Substitutions at the interface of a nanobody and a Caenorhabditis japonica CUB domain

The surface this nanobody covers on its target, a CUB domain-containing protein from Caenorhabditis japonica, is made of short stretches of strand and the loops beside them. Much of it is hydrophobic, with backbone groups open to hydrogen bonding and an acidic side chain in a neighbouring loop.

The target sequence is: MPVISQSGSNGTMVSPNYPSEYDSYDEQVYQISVALGMQVNMTIDDFTTEVDADYLNIYNSTLQSNSTLVATLSGAFVAPFNYISPSNHMSLKFVSDGSLQYKGWHMYWSIC

The starting nanobody, 123 residues long, is: QVQLVESGGGLVQAGGSLRLSCAASGRDFSKYYMAWFRQAPGKEREFVAAVAGASLTGYADSVKGRFTISRDNAKNTVFLQMNSLKPEDTAVYYCAAARRAYSIDYPDSYDYWGQGTQVTVSS

Folding the sequences together gives this model.
Amino acid sequence: MPVISQSGSNGTMVSPNYPSEYDSYDEQVYQISVALGMQVNMTIDDFTTEVDADYLNIYNSTLQSNSTLVATLSGAFVAPFNYISPSNHMSLKFVSDGSLQYKGWHMYWSIC
Amino acid sequence: QVQLVESGGGLVQAGGSLRLSCAASGRDFSKYYMAWFRQAPGKEREFVAAVAGASLTGYADSVKGRFTISRDNAKNTVFLQMNSLKPEDTAVYYCAAARRAYSIDYPDSYDYWGQGTQVTVSS
């Protein structure tokens, strides 16, 4: 799947098909790059995936690796979750398996 | 196995501050997702705050902007800084830990719990 890239001062990102169910075997990368000297303030405000099967990984870089991994999220959240990147870059990777699909997730971000 | 011990509770006047600490024992503290829950008499245990991974945080609406969760992986400790306390914050506060960051604002997602520390906010 092509990488979804955003820049500028704010934006939103969603799982595939959101608010409809994402697909089996989705593997989608999302990148945010903002002006040098600024940070990305992101909030996940809706999240429902198959627990322990379908994951949203959050990275503090445009490269997805174990050393850049901030968190791996799965299941369902009621409260919104917030992350402020340490730099002007961050990325996310959503991976689903061949079983149960849910609505997925929605996030918004702004520079700070 | 992980054992959790809360401290820092007490009696405080409304508008005051407290800092709760949760000391964790056991291996691999940095691999655990940590949370605070609270329970007032006659109510169910409710989510207060969580930290997932290094710095992903979430707060219940009732405490957002007043409470701050943080962790020190070198000292195996998680903290809850509570500012602008209100009588409605009166509860036993529990520290909780889980290996996985799924459903992290639900109590059932957590495998390990502390004994709790009482916070009482007088008007």
């Amino acid at each position: 799947m092509p990488v979804i890239s955003q820049s500028g001062s704010n934006g939103t990102m969603v799982s595939p098909n959101y608010p409809s169910e994402y697909d089996s075997y989705d593997e989608q990368v999302y990148q945010i790059s903002v002006a040098l000297g600024m940070q990305v303030n992101m909030t996940i405000d809706d999240f429902t995936t198959e627990v322990d099967a379908d994951y949203l990984n959050i990275y503090n870089s445009t490269l997805q690796s174990n050393s850049t991994l901030v968190a791996t999220l799965s299941g369902a959240f009621v409260a919104p979750f917030n992350y402020i990147s340490p730099s002007n870059h961050m990325s996310l990777k959503f991976v689903s398996d061949g079983s149960l699909q849910y609505k997925g997730w929605h996030m918004y971000w702004s520079i700070c | 196995q992980v054992q959790l011990v809360e401290s820092g509770g007490g009696l405080v006047q409304a508008g005051g501050s407290l800092r709760l600490s949760c000391a964790a024992s056991g291996r691999d503290f940095s691999k655990y997702y940590m949370a605070w829950f609270r329970q007032a008499p006659g109510k169910e245990r409710e989510f207060v705050a969580a930290v997932a991974g290094a710095s992903l945080t979430g707060y219940a609406d009732s405490v957002k902007g007043r409470f701050t969760i943080s962790r020190d992986n070198a000292k195996n400790t998680v903290f809850l800084q509570m500012n602008s306390l209100k009588p409605e914050d009166t509860a036993v506060y529990y520290c909780a830990a889980a290996r996985r960051a799924y459903s992290i604002d639900y109590p059932d997602s957590y495998d390990y719990w502390g004994q709790g520390t009482q916070v009482t906010v007088s008007s």

All structures here are computed, and each change in binding reflects a prediction about the interface, not a measurement. Numbering runs sequentially along each chain and follows no antibody scheme.

In the starting model, the binder's CDR2 lies against the strands. Its A54 and T57 pair backbone to backbone with target V70 and N82, respectively, while A50 rests on target F81 and L56 sits among target I58, L73, F81, N82 and Y83. CDR3 follows the target loop from S74 to A79, and its R100 forms a salt bridge with target D52. This design is the first lead, and each mutant is built on the current lead and compared with it.

Under G58->M, predicted affinity for the target goes down sharply. The glycine, in CDR2, only grazes target P80 and F81, and with methionine there the binder cannot be placed with confidence. That leaves no new contacts to read, though a long side chain may be hard to accommodate where there was none.

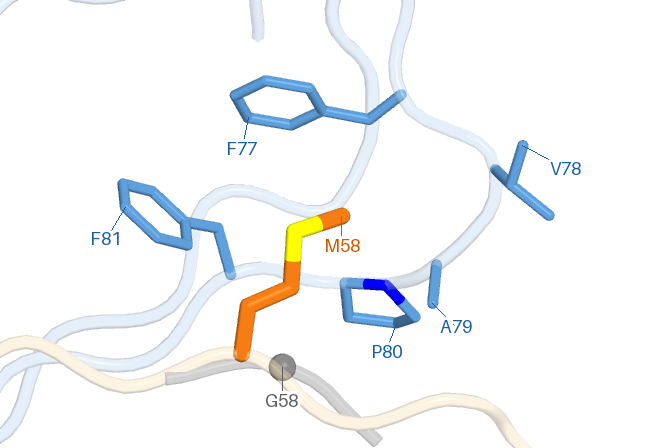
The G58->M site, with the old residue in gray, the new side chain in orange and target F77, V78, A79, P80 and F81 in blue. Only one of the repeated predictions is pictured each time, with dashes for its possible hydrogen bonds; the discussion ignores those that don't recur across predictions.

The S55->K/A101->S mutant's modelled affinity seems lower than that of the current lead. In CDR2, lysine keeps the serine's glancing contact with target N82 and Y83 but loses that with V70. In CDR3, the new serine hydrogen bonds to the backbone of target T72, where alanine only brushed T72, L73 and S74. The added bond is not enough to make the pair favorable, and the cost cannot be assigned to either substitution.

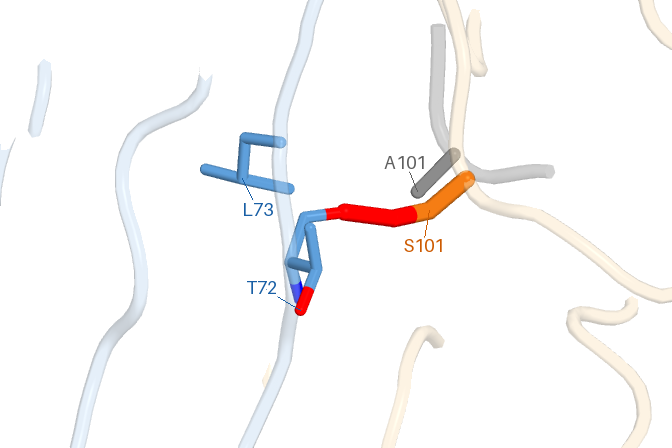
A101->S beside target T72 and L73.

Relative to the current lead, S103->V is predicted to bind better. This CDR3 serine made a backbone pairing with target S74 and a hydrogen bond to the backbone of A76. Valine gives those up and packs against A76, while its binder neighbours Y102 and I104 both gain backbone pairings with that same residue. The loop appears to settle into a better fit around a small nonpolar side chain. V103 is carried forward.

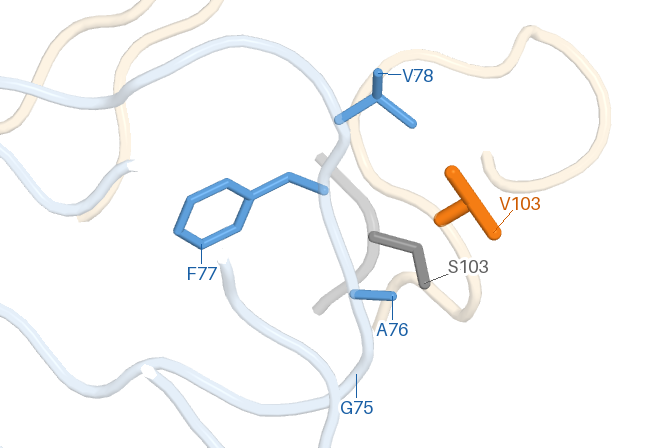
S103->V with target G75, A76, F77 and V78.

Computed affinity after S55->V is much reduced. The serine lay lightly against target V70, N82 and Y83, whereas valine makes real contact with Y83. Meanwhile binder Y33, in CDR1, loses a hydrogen bond to the backbone of target T72. A branched side chain here may shift CDR2 and its neighbours, but the contacts do not fully explain so large a drop.

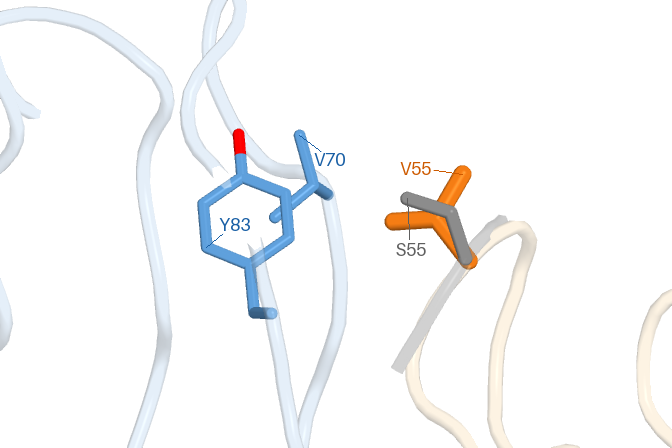
S55->V near target V70 and Y83.

When Y33->V/I104->V is introduced into the current lead, predicted binding is greatly weakened. Binder Y33 had been hydrogen bonded to the backbone of target T72 and S74, and I104 had paired with target A76 while leaning on F77 and F81. The mutant yields no reliable pose. It removes a hydroxyl and trims bulk in separate loops at once, so this result alone cannot say which loss matters.

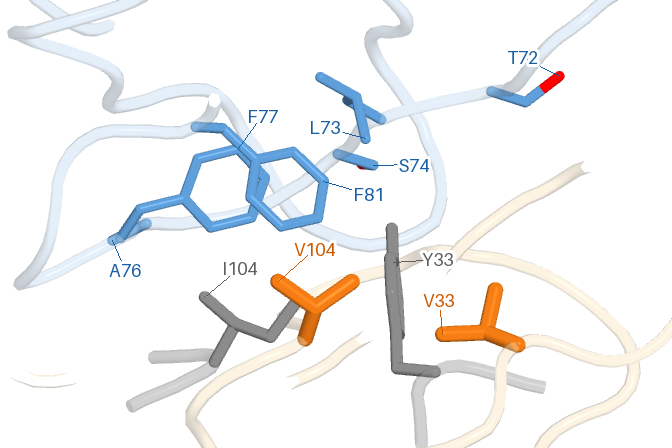
Y33->V and I104->V with target T72, L73, S74, A76, F77 and F81.

Introduced into this binder, G58->L severely impairs modelled binding. Leucine reaches target F77, A79, P80 and F81, far more than glycine did, and binder A52 and R100 gain contact with target F81 and V51, respectively. However, binder A50 comes off target F81, L56 comes off target N82, and Y33 loses its bond to target T72. Taken with the methionine result, this suggests that bulk at position 58 disturbs the way CDR2 is seated, even when the new side chain finds hydrophobic partners.

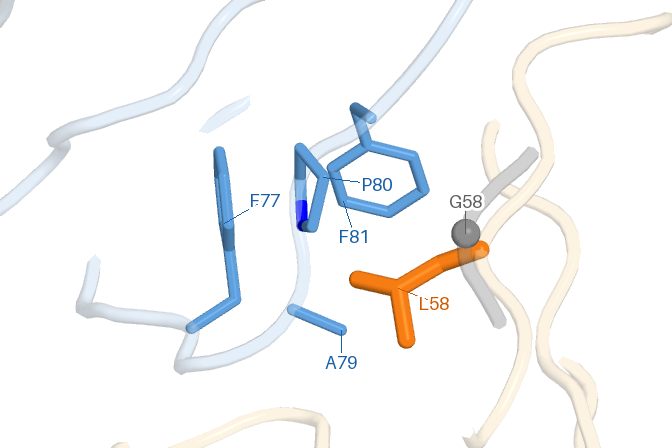
G58->L against target F77, A79, P80 and F81.

Under I104->V/D105->E, predicted affinity goes up. Both CDR3 positions keep their partners: valine pairs with the backbone of target A76 and contacts F77 and F81, and glutamate lies along target F77 and V78 while hydrogen bonding to the backbone of V78 and A79. Elsewhere, binder Y33 loses its bond to target T72, and L56 its contact with target A71. The contacts do not explain the gain, although the longer acid might reach the backbone with less strain. Both substitutions join the lead.

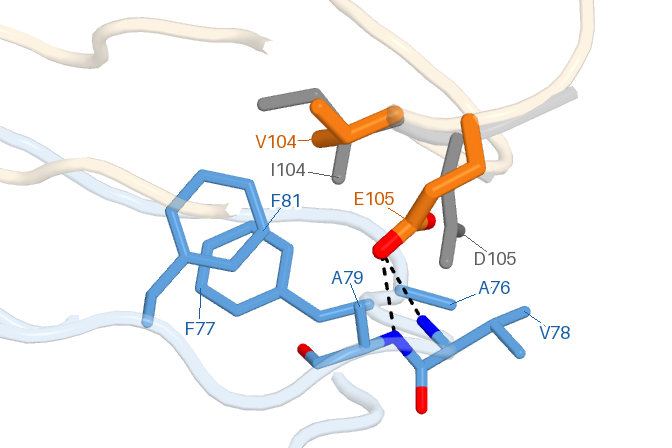
I104->V and D105->E alongside target A76, F77, V78, A79 and F81.

Compared with the current lead, A54->V/R100->F appears to have higher affinity in the prediction. In CDR2, valine retains the backbone pairing with target V70 and adds side-chain packing on it. In CDR3, arginine had touched target V51 and formed the salt bridge with D52, whereas phenylalanine lies against D52, Y55, T72 and S74. Binder Y33 also gains contact with target L73. An exposed salt bridge often contributes little because water competes for both charges, so broader nonpolar packing could outweigh it. Either substitution may be responsible, and both are kept.

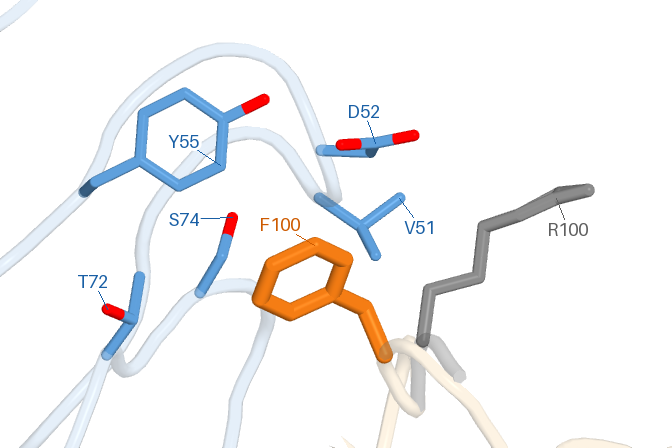
R100->F among target V51, D52, Y55, T72 and S74.

Y33->H/G58->S is expected to bind about as well as the current lead. Histidine trades the tyrosine's contact with target L73 and its bond to the S74 backbone for a bond to the T72 backbone. Serine hydrogen bonds to the backbone of target A79 and P80 and rests on F81, while binder A52 and L56 pick up target F81 and V70, respectively. A small polar residue seems tolerable at position 58, although opposing effects of the pair could be cancelling. The lead is unchanged.

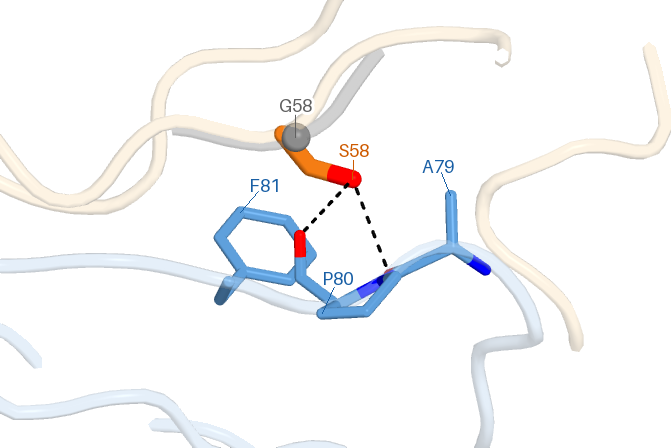
G58->S next to target A79, P80 and F81.

Predicted affinity after T57->S is essentially unchanged. Serine makes the same backbone pairing with target N82 as threonine. Since that interaction belongs to the main chain, the threonine methyl probably adds little. The lead keeps T57.

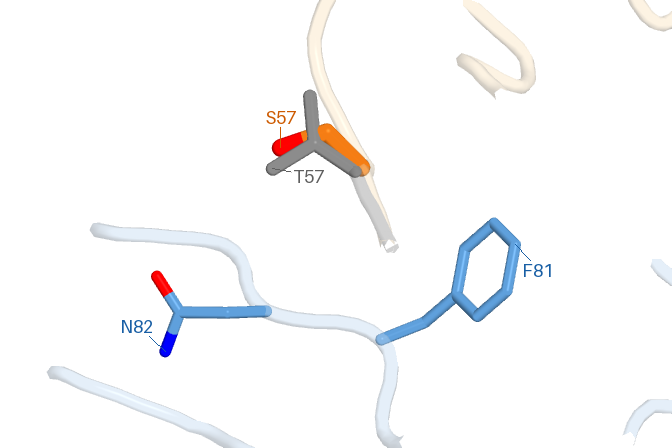
T57->S with target F81 and N82.

When T57->P goes into the current lead, computed binding is drastically weakened. The pairing with target N82 gives way to a complex too uncertain to interpret. Proline has no amide hydrogen and restricts the backbone's angles, and either property could spoil a strand-like pairing that threonine and serine both support.

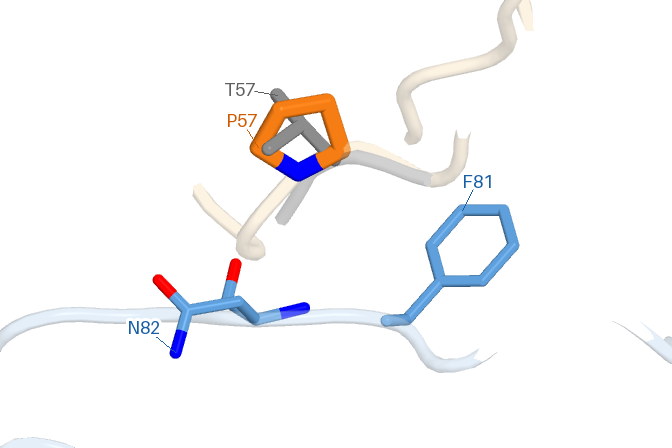
T57->P, laid onto the earlier design's pose, beside target F81 and N82.

In this binder, A50->V/L56->Q strongly impairs predicted binding. A50 had rested on target F81, and L56 on target L73, F81 and Y83, but the mutant has no dependable placement. Glutamine would bring a polar amide into a hydrophobic patch, and valine might crowd the F81 ring. Both explanations are plausible, and the pair does not distinguish them.

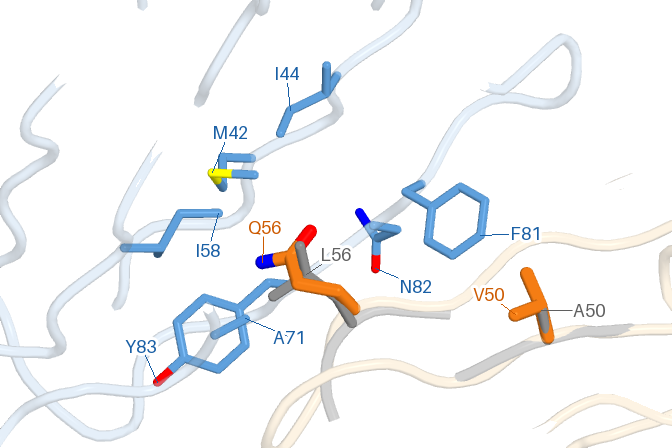
A50->V and L56->Q, overlaid on the earlier design's pose, with target residues including I58, A71, F81, N82 and Y83.

Under A52->V, modelled affinity rises. This CDR2 alanine only skimmed target A71 and L73, whereas valine packs against both L73 and F81. Binder Y33 gives up its own contact with L73. As this is a lone substitution, the gain belongs to the valine, most likely because its extra methyl groups fill hydrophobic space that alanine left open. V52 enters the lead.

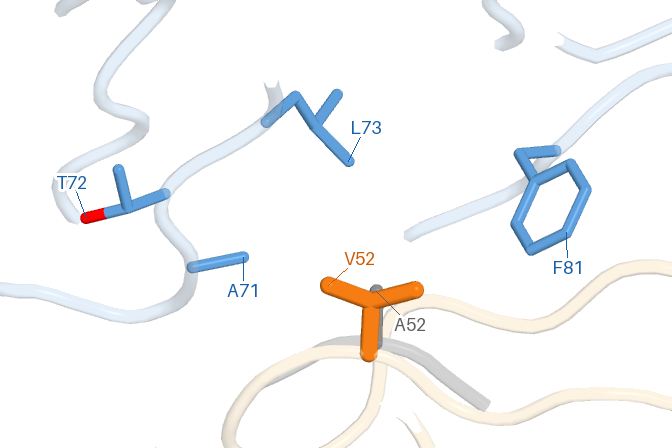
A52->V facing target A71, T72, L73 and F81.

The S55->E/E105->N mutant's computed affinity looks far lower than the current lead's. Glutamate at 55 presses on target Y83, which serine had only brushed. Asparagine at 105 holds on to target V78 but loses the packing on F77 and the bond to the A79 backbone, and binder L56 loses contact with target A71. The shorter, neutral side chain may grip the loop less well. Still, valine at 55 also leaned on Y83 and was costly by itself, so either position could account for the drop.

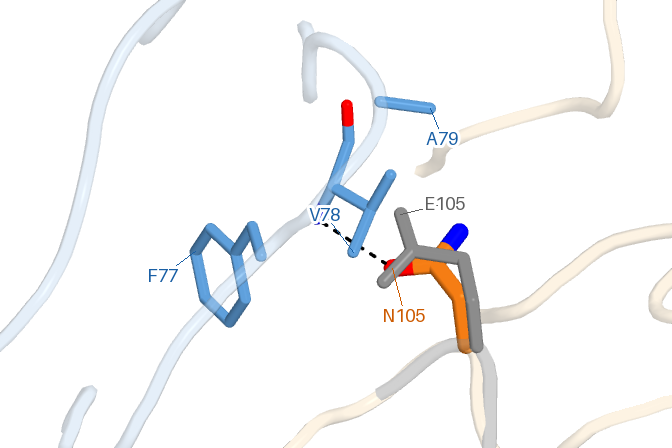
E105->N by target F77, V78 and A79.

Relative to the current lead, Y33->V/V104->I is predicted to bind about the same. Valine at 33 loses the bond to the target S74 backbone and finds no lasting partner. Isoleucine at 104 keeps the contacts with target A76, F77 and F81, and binder L56 gains target I58. Y33->V was earlier part of a large loss, so its effect may depend on context, perhaps on the larger residue at 104 or the packing acquired since. Neither substitution is adopted.

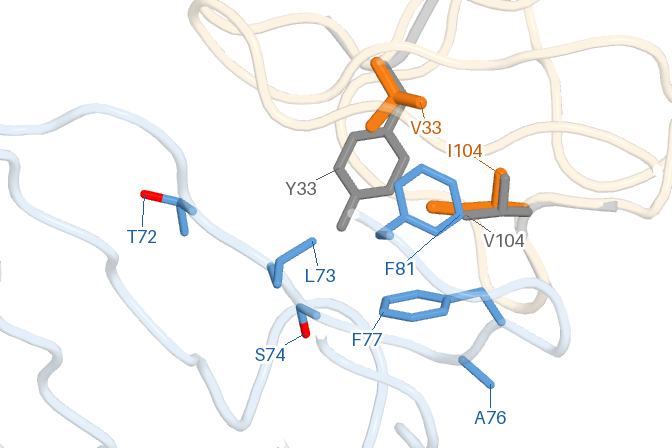
Y33->V and V104->I with target T72, L73, S74, A76, F77 and F81.

Expected affinity after F100->Q/E105->F is greatly reduced. F100 had covered target D52, Y55, T72 and S74, and E105 had lain on target F77 and V78 while bonding to the backbone of V78 and A79. No trustworthy pose emerges for the mutant. It lacks both the aromatic face at 100 and any side-chain hydrogen bond acceptor at 105, and either absence could be decisive. The lead stands.

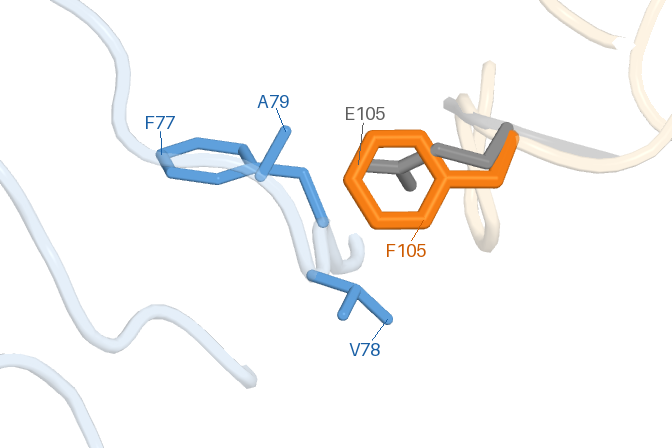
E105->F, placed on the earlier design's pose, with target F77, V78 and A79.

The best design overall carries A52->V/A54->V/R100->F/S103->V/I104->V/D105->E. It is predicted to bind far better than the starting nanobody, and its interface is modelled with confidence.

Its sequence is: QVQLVESGGGLVQAGGSLRLSCAASGRDFSKYYMAWFRQAPGKEREFVAAVVGVSLTGYADSVKGRFTISRDNAKNTVFLQMNSLKPEDTAVYYCAAARFAYVVEYPDSYDYWGQGTQVTVSS

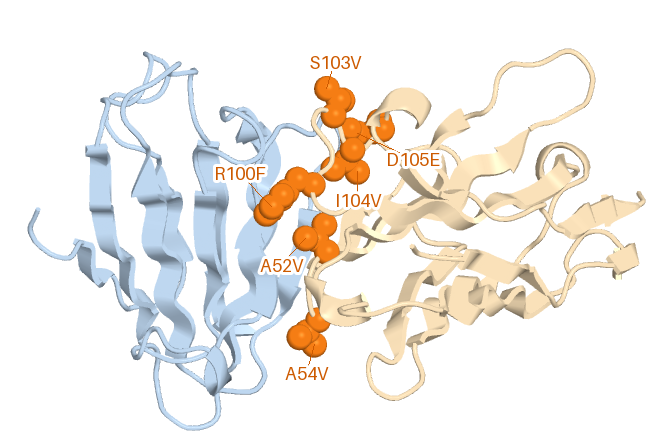
The whole final complex, with the target in pale blue, the binder in pale orange and the side chains that differ from the start as orange spheres.

For this target, the predictions favor compact hydrophobic side chains over L73, F77, F81 and Y83, supported by backbone pairing with V70, A76 and N82. In the binder's CDR2, that means alanine at 50, valine at 52 and leucine at 56, with valine at 54 and threonine or serine at 57 supplying the main-chain bonds. In CDR3, they favor valine at 103, which seems to help Y102 and residue 104 pair with target A76, along with valine or isoleucine at 104. An aromatic ring at 100 and an acid at 105 that reaches the backbone of target V78 and A79 complete the interface. The preferences at 50, 54, 56, 100, 104 and 105 rest on paired substitutions, and the need for tyrosine at 33 appears to vary with its surroundings.

The predictions argue against proline at binder position 57 and against bulk at 58, where glycine or perhaps serine fits. They also favor leaving serine at 55, since every mutant that replaces it fares worse. With less certainty, they discourage polar residues at 56 and 100 in place of the hydrophobic ones, and the loss of the acid at 105. Added packing seems to help most where it leaves the existing seating of CDR2 intact.